# Fitting a helical minibinder to C. elegans BAG-1

How do you cover a small hydrophobic patch when it is surrounded by positive charges and exposed backbone? That is the problem at this site on BAG family molecular chaperone regulator 1 (BAG-1) from Caenorhabditis elegans. Its strands present leucine, isoleucine and methionine, which benefit from being shielded from water. The nearby arginine, lysines and loop backbone need polar partners if their water is taken away.

Target sequence: MKVNVSCSSVQTTIDILEENQGEDESILTLGQLRDRIATDNDVDVETMKLLHRGKFLQGADDVSLSTLNFKENDKIIVMGGKNALVDDAGFKMLMQYEKHNLSNLQKAYDLNLRDVADLERGFLEKPKQVEMGKKLEKKVKYFNEEAERHLETLDGMNIITETTPENQAKRNREKRKTLVNGIQTLLNQNDALLRRLQEYQSVLNGDIPE

Starting minibinder, 77 residues: SQAEEEIAELKEEMANDVRIYKNLLRNLQRTLQQLKEEGPTAQTIAEAAQTMEYMAMVQQLIPEAIQELEEKIAALQ

Modelled complex:
């Protein structure tokens, strides 16, 4: 029996409930169906969902497909994350770098923004505001240096090798570009924050009238 | 009758597909709200794009079910 598998706008046909398929294993159980679809479409079998006739396929791997009311040319829609995005060494490096090295960069900017806004409210005595302004300027400038090092690190990562499939290589480059664009956006915002702080410092020093 | 049962099954399948589409739309709305409140990230952009792809795939099931229904009705004549 033939069924049509749709994944990421790509359709393939597989034979189910057939025996003696040569080198290919027979697809008689739900587990065999899941394994074949996950392998053919490079999807993580643990998180994959299969939609058939308005229902997601449920049950243990040993459930017989003969009990699931399949008909000739039925469509199965695959939902789930791609293994190539998770298991590829280059993509994994990018995900781990984002998680461990970049995860707090947005939070660091938000904290600096909040600290500058708090300083500008003028609750501290003027000598304390001047001292705090100098400390904040160092923190804001340190953010730029840290973000620039991350850009250099991302640019130098070996995310593609001779054995990386072209499809995966494109995905790896797109992931890196997304991370780079995110950091560049934060750098632009932080540059505006630094100018804002320096203008306030000029007001504190009497260089610019209120 | 068998024909009436098959028509009822197709109607239930269509209703389920509509419910799945509505659930995907709610997920997309939550992701877009998160993007609006917290700003874009690679993860939220990828989640939105993936949800939209699933919605397009599920949306196509309705015309196909209507076509199948029309064929079953014609076969009864």
């Amino acid at each position: 029996m033939k069924v049509n598998v749709s994944c990421s706008s790509v359709q393939t046909t597989i034979d189910i409930l057939e025996e003696n398929q040569g080198e290919d294993e027979s697809i008689l159980t739900l587990g065999q169906l899941r394994d074949r679809i996950a392998t053919d479409n490079d999807v993580d079998v643990e998180t994959m969902k299969l939609l058939h006739r308005g229902k997601f396929l449920q049950g243990a791997d040993d459930v017989s497909l003969s009990t699931l009311n399949f008909k000739e040319n039925d469509k199965i829609i695959v939902m789930g994350g791609k293994n190539a995005l998770v298991d590829d060494a280059g993509f994994k490096m990018l995900m781990q770098y984002e998680k461990h090295n970049l995860s707090n960069l947005q939070k660091a900017y938000d904290l600096n923004l909040r600290d500058v806004a708090d300083l500008e409210r003028g609750f501290l005595e003027k000598p304390k505001q001047v001292e705090m302004g100098k400390k904040l300027e160092k923190k804001v400038k340190y953010f730029n240096e840290e973000a620039e090092r991350h850009l250099e690190t991302l640019d130098g990562m070996n995310i593609i090798t001779e054995t990386t499939p072209e499809n995966q290589a494109k995905r790896n480059r797109e992931k890196r570009k997304t991370l780079v664009n995110g950091i560049q956006t934060l750098l632009n915002q932080n540059d505006a924050l630094l100018r804002r702080l320096q203008e306030y410092q000029s007001v504190l020093n009497g260089d610019i009238p209120e | 009758s068998q024909a009436e049962e098959e028509i009822a099954e197709l109607k239930e399948e269509m209703a389920n597909d509509v419910r799945i589409y509505k659930n995907l739309l709610r997920n997309l709305q939550r992701t877009l709200q998160q993007l609006k409140e917290e700003g874009p990230t690679a993860q939220t952009i990828a989640e939105a794009a993936q949800t939209m792809e699933y919605m397009a795939m599920v949306q196509q099931l309705i015309p196909e079910a209507i076509q199948e229904l029309e064929e079953k009705i014609a076969a009864l004549q």

All the structures and binding outcomes here come from computational prediction, and none has been measured.

In the starting model, binder helix 1 runs along a target loop. Its Glu13 forms a salt bridge with target Arg53, Asn16 lies against target Gly54, and Ile20 covers target Leu51 and Gly54.

On binder helix 2, Glu53 meets target Ser8, while Tyr54 rests on target Met79 and hydrogen-bonds to the backbone of target Gly80. Binder Met57 contacts target Ser6 and Ile77, binder Leu61 also reaches Ile77, and binder Glu64 pairs with target Lys75.

Each round modifies the parent, meaning the best design so far, and is judged against it.

## Helix 1 beside the glycine loop

Round 1 changes binder isoleucine 20 to serine and glutamate 68 to tyrosine. Against the parent, this pair is predicted to lose on binding. Ser20 still meets target Gly54 but no longer reaches Leu51, while position 68 trades a glancing contact with target Arg53 for one with Lys71.

The binder also shifts, so that its Asp17 and Tyr21 engage Arg53 while its Glu13 and Asn16 lose their packing. Uncovering the hydrophobic Leu51 is a plausible cost, though the substitutions cannot be separated. Neither is kept.

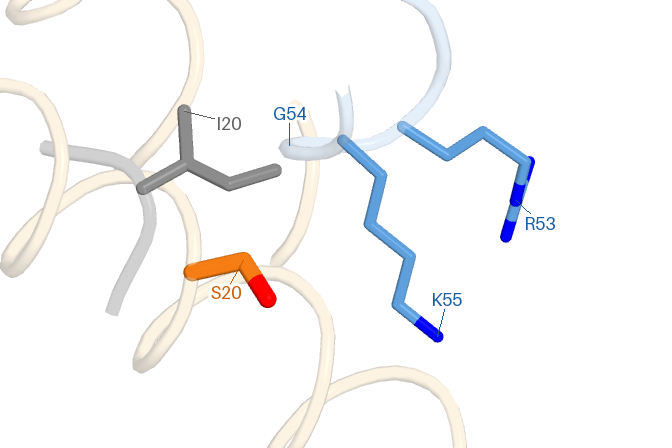
Isoleucine 20 to serine near target Arg53, Gly54 and Lys55, with the parent overlaid on the new pose, the old side chain gray, the new one orange and target residues blue. Each close-up shows one of several predicted models, with close polar atoms joined by dashes; only those that persist from model to model count as bonds in the text.

## Helix 2 and the strand surface

Round 2 combines binder tyrosine 54 to aspartate, methionine 57 to alanine and leucine 69 to tyrosine. Relative to the parent, these make the predicted interaction much weaker, and they are dropped. The model can no longer place the binder reliably.

Aspartate offers a short, charged side chain where a ring covered target Met79, and alanine lacks methionine's reach toward target Ser6 and Ile77. Binder Leu69 had no consistent contact, so lost packing at 54 and 57 is the natural suspect, though an unproven one.

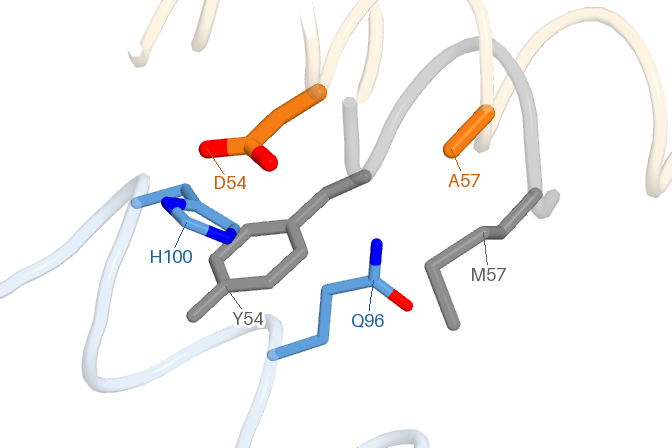
Tyrosine 54 to aspartate and methionine 57 to alanine, with the parent overlaid on the new pose and target Gln96 and His100 drawn.

Round 3 pairs binder tyrosine 54 to aspartate with leucine 61 to alanine. This variant is expected to bind the target far worse, so the parent stays. Again there is no trustworthy pose. The substitutions remove side chains that covered target Met79 and Ile77, along with the tyrosine's hydrogen bond to target Gly80. Sharing Asp54 with the previous round suggests that the tyrosine matters, although neither round tests it alone.

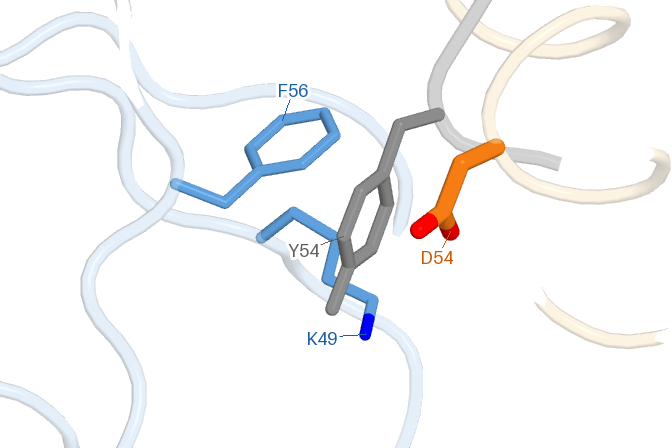
Tyrosine 54 to aspartate, with the parent overlaid on the new pose and target Lys49 and Phe56 drawn.

Round 4 changes binder leucine 69 to tyrosine and lysine 72 to glutamate. Following these substitutions, the complex shows severely impaired binding in the prediction, and the pair is discarded. Neither original residue touches the target consistently, and the variant has no dependable placement, so the contacts do not explain the loss.

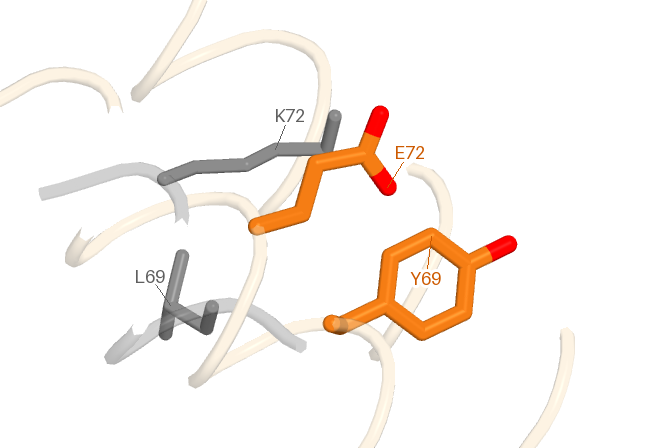
Leucine 69 to tyrosine and lysine 72 to glutamate, with the parent overlaid on the new pose and no target residue near enough to draw.

## Around target Leu51, Arg53 and Gly54

Round 5 brings binder isoleucine 20 to asparagine, leucine 61 to alanine and glutamate 71 to alanine. The binder bearing them is predicted to underperform the parent and is set aside. Its pose is too uncertain to read. In the parent, Ile20 covers target Leu51 and Leu61 covers target Ile77, while Glu71 has no regular partner. Thinning the hydrophobic contact on both helices at once may be the trouble.

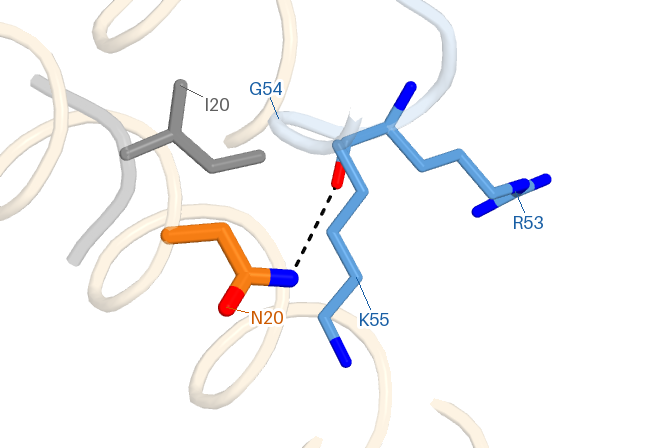
Isoleucine 20 to asparagine near target Arg53, Gly54 and Lys55, with the parent overlaid on the new pose.

Round 6 takes binder isoleucine 20 to asparagine and leucine 24 to glutamine. This appears to boost modelled binding, and the variant becomes the parent. Asn20 gives up target Leu51 and lies against Gly54 and Lys55. Where Leu24 only grazed target Met79, Gln24 covers Leu51 and Gly54 and hydrogen-bonds to the Gly54 backbone.

Glycine leaves its backbone accessible, which suits an amide partner, and glutamine's methylene groups can also pack. Gln24 may therefore replace the cover that position 20 surrenders. The pose moves as well: binder Asp17 gains a salt bridge to target Arg53, binder Tyr21 settles against that arginine, and binder Glu13 gains a salt bridge to target Lys71. Glu13 and binder Asn16 lose their earlier packing.

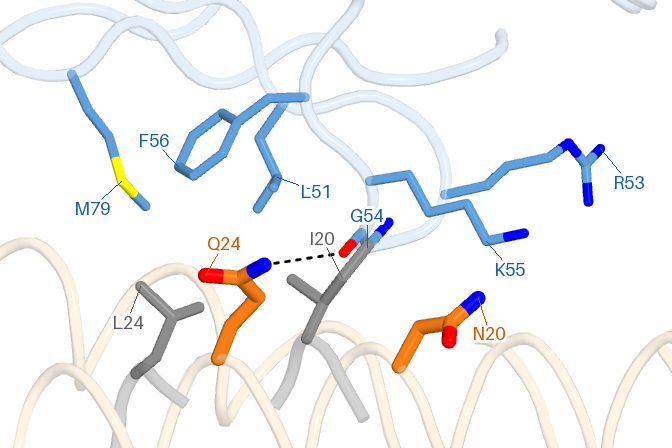
Isoleucine 20 to asparagine and leucine 24 to glutamine, with target Leu51, Arg53, Gly54, Lys55, Phe56 and Met79.

Round 7 changes only binder tyrosine 21 to glutamate. Against the new parent, it loses heavily on predicted binding and is not retained. Tyr21 lay against target Arg53 and Gly54, whereas the glutamate variant finds no reliable pose. An acid near arginine sounds attractive, but this position seems to need the broad packing surface of a ring.

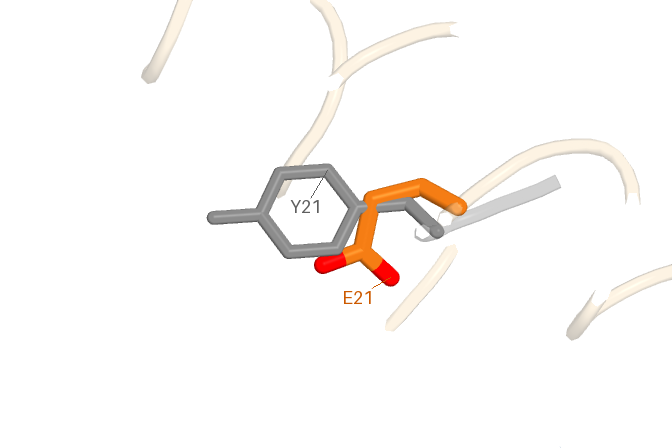
Tyrosine 21 to glutamate, with the parent overlaid on the new pose and no target residue within drawing range.

Round 8 changes binder glutamate 13 to tyrosine. This makes the modelled interaction far weaker than the parent's, so Glu13 stays. The glutamate formed salt bridges with target Arg53 and Lys71, which neutral tyrosine cannot reproduce. Lost charge pairing is a reasonable explanation, although without a credible pose the added bulk cannot be excluded.

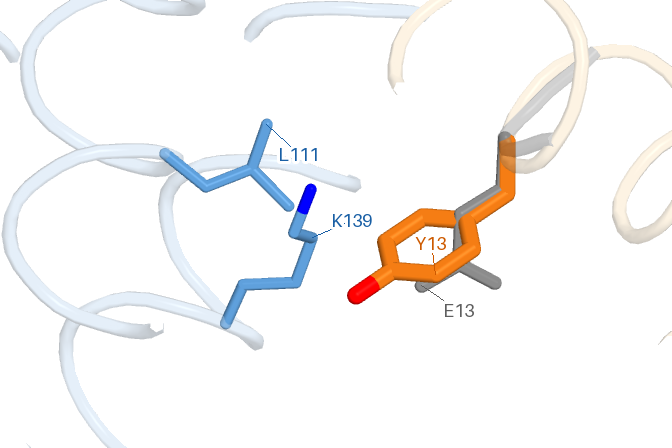
Glutamate 13 to tyrosine, with the parent overlaid on the new pose and target Leu111 and Lys139 drawn.

Round 9 combines binder aspartate 17 to glutamate, leucine 61 to alanine and leucine 69 to tyrosine. The variant is predicted to bind the target better, and all three pass into the new parent. Glu17 preserves the packing and salt bridge with target Arg53 using a longer side chain. Tyr69 hydrogen-bonds to the same arginine, which leucine's side chain could not do. Ala61 gives up firm contact with target Ile77 and only brushes it and Lys75.

Elsewhere, binder Tyr21 reaches target Leu51, binder Met57 reaches target Cys7, and binder Glu53 hydrogen-bonds to target Ser8. Binder Glu13 loses its bridge to Arg53. A better arrangement around that arginine may explain the gain, but no substitution is isolated. Ala61 and Tyr69 both appeared in losing variants earlier, so a poor combination does not condemn each of its members.

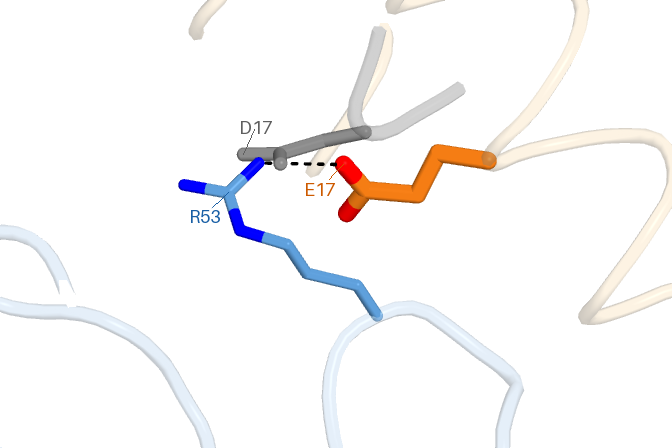
Aspartate 17 to glutamate beside target Arg53.

## The binding face and its periphery

Round 10 changes binder asparagine 20 to tryptophan, glutamine 43 to tyrosine and tyrosine 54 to valine. Afterward the complex shows greatly impaired predicted binding, and the parent stands. No pose can be assigned with confidence. Tryptophan may crowd target Gly54 and Lys55, where asparagine fitted. Valine has less reach toward target Met79 and no hydroxyl to offer Gly80. Binder Gln43 had no persistent contact, making it a less obvious culprit.

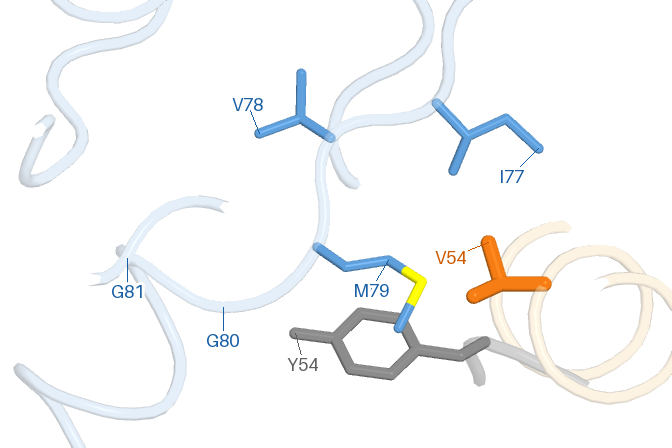
Tyrosine 54 to valine, with target Ile77, Val78, Met79, Gly80 and Gly81.

Round 11 changes binder glutamine 29 to arginine and glutamate 71 to alanine. This binder is expected to perform like the parent and is not adopted. Neither position holds a target contact before or after, which fits a neutral result. Binder Glu47 comes near the similarly charged target Asp87 without an evident net penalty.

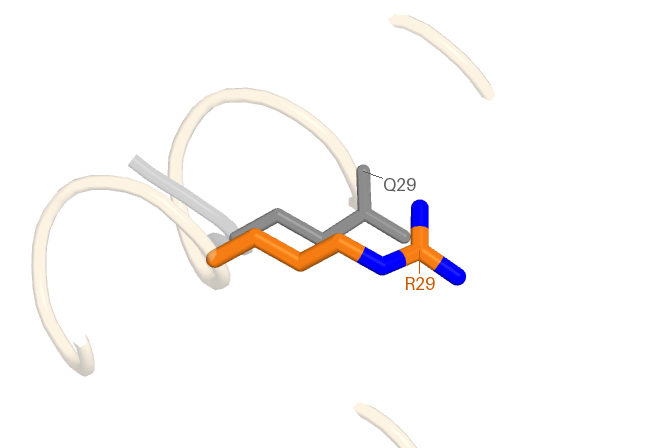
Glutamine 29 to arginine, with no target residue close enough to show.

Round 12 changes binder glutamate 5 to glutamine. It appears to boost computed binding slightly and is carried forward. The substitution removes a negative charge, but neither side chain engages the target, and the hydrogen bond from binder Glu53 to target Ser8 disappears. The contacts leave this small gain unexplained.

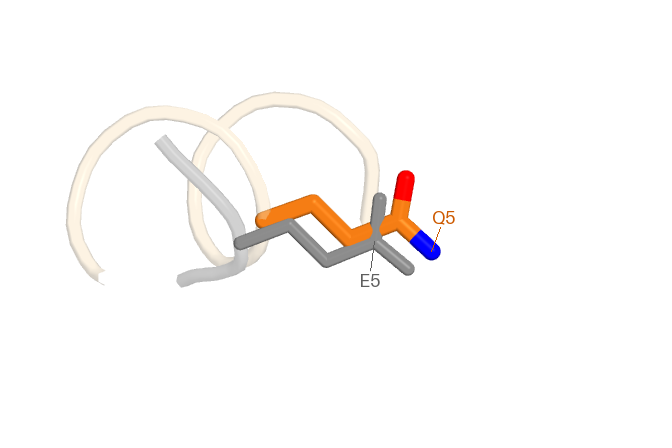
Glutamate 5 to glutamine, with no target residue near enough to draw.

Round 13 changes binder asparagine 27 to glutamate. Against the parent, it is predicted to tie on binding, so Asn27 remains. Neither residue finds a lasting partner on the target. Binder Glu53 regains its hydrogen bond to target Ser8 while binder Met57 loses target Ser6 and Cys7, changes that may offset each other.

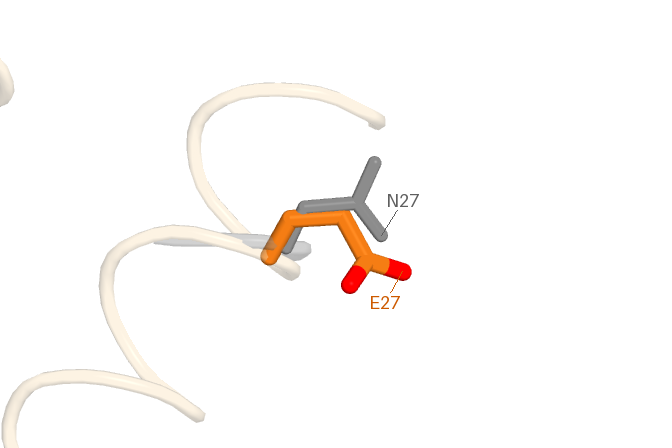
Asparagine 27 to glutamate, with no target residue within drawing range.

Round 14 combines binder asparagine 20 to isoleucine, threonine 41 to serine and glutamine 43 to alanine. Together they make the predicted interaction much weaker, and none is kept. Ile20 touches target Gly54 and Lys55 just as asparagine did, while positions 41 and 43 still lack stable contacts.

The differences lie elsewhere. Binder Glu17 loses its salt bridge to target Arg53, binder Tyr21 leaves target Leu51, and binder Met57 leaves target Cys7. A new hydrogen bond from Tyr21 to the Gly54 backbone and contact between binder Gln50 and target Leu85 evidently do not compensate. With Gln24 present, branched isoleucine may seat helix 1 less well, though the substitutions in and near the binder's loop could also contribute.

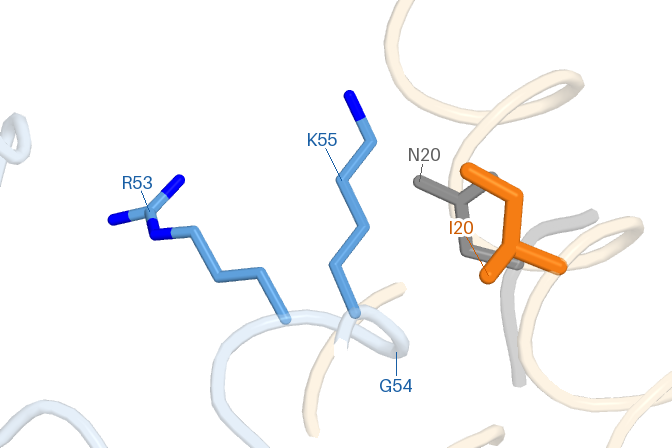
Asparagine 20 to isoleucine beside target Arg53, Gly54 and Lys55.

Round 15 changes binder leucine 28 to asparagine and methionine 57 to asparagine. The variant is expected to bind about equally, and the parent is retained. Position 28 only skims target Met79 either way. Asn57 keeps contact with target Ile77 and exchanges packing against Ser6 and Cys7 for a hydrogen bond to the Ser8 backbone.

Binder Ala42, Gln43 and Ala46 pick up target Asn167, Arg171 and Leu85, respectively, while binder Gln24, Tyr54 and Tyr69 lose their hydrogen bonds to the target. The tie may reflect a balance of gains and losses.

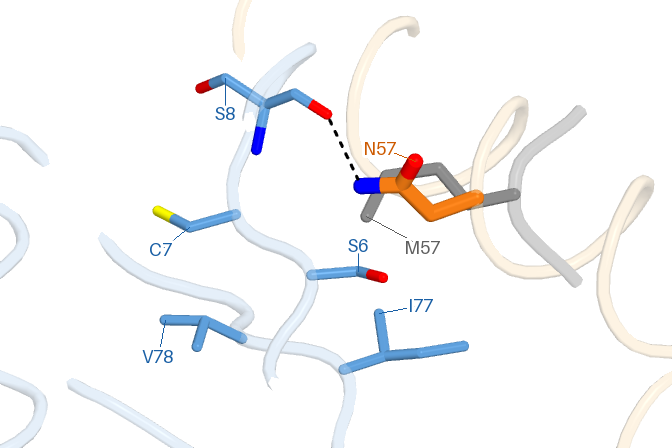
Methionine 57 to asparagine, with target Ser6, Cys7, Ser8, Ile77 and Val78.

## The interface as a whole

The best design overall comes from round 12: SQAEQEIAELKEEMANEVRNYKNQLRNLQRTLQQLKEEGPTAQTIAEAAQTMEYMAMVQQAIPEAIQEYEEKIAALQ

It carries glutamate 5 to glutamine, aspartate 17 to glutamate, isoleucine 20 to asparagine, leucine 24 to glutamine, leucine 61 to alanine and leucine 69 to tyrosine. Its interface is confidently modelled, and it is predicted to bind far better than the start.

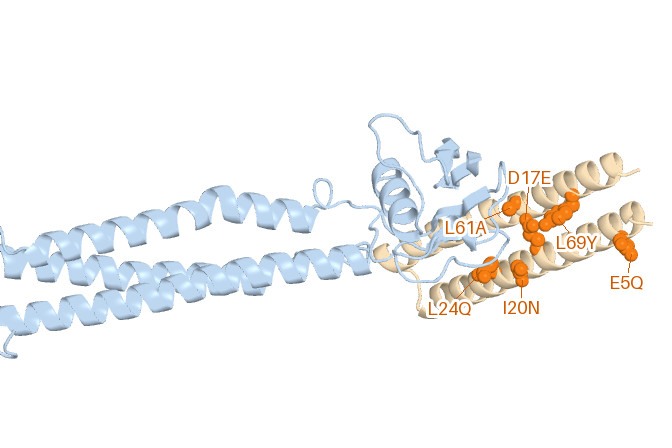
The whole final complex, with the target pale blue, the binder pale orange and side chains that differ from the start as orange spheres.

Along the target's glycine loop, the predictions favor amides at binder positions 20 and 24, with Gln24 contacting target Leu51 and Phe56 and hydrogen-bonding to the Gly54 backbone. Around target Arg53 and Lys71, they favor binder acids at 13 and 17, an aromatic ring at 21 and a hydrogen-bonding tyrosine at 69. Glu13 and Tyr21 have the most direct support, since each was replaced alone.

Across the strands, the models favor binder Tyr54 for target Met79 and Gly80, and they retain binder Glu53 beside target Ser8 and binder Glu64 opposite target Lys75. Binder position 57 appears to need enough length to reach target Ile77, as both methionine and asparagine have, while 61 can be small in a suitable combination.

The predictions argue against shortening either tyrosine at 21 or 54, swapping the acid at 13 for a ring, or leaving target Leu51 uncovered. More tentatively, they disfavor a bulky hydrophobic residue at 20 once Gln24 is present. Charge matching alone is an unreliable guide: binder Lys72 sits near target Arg53 in the best design, whereas glutamate in place of Tyr21, beside that same arginine, is predicted to be very costly.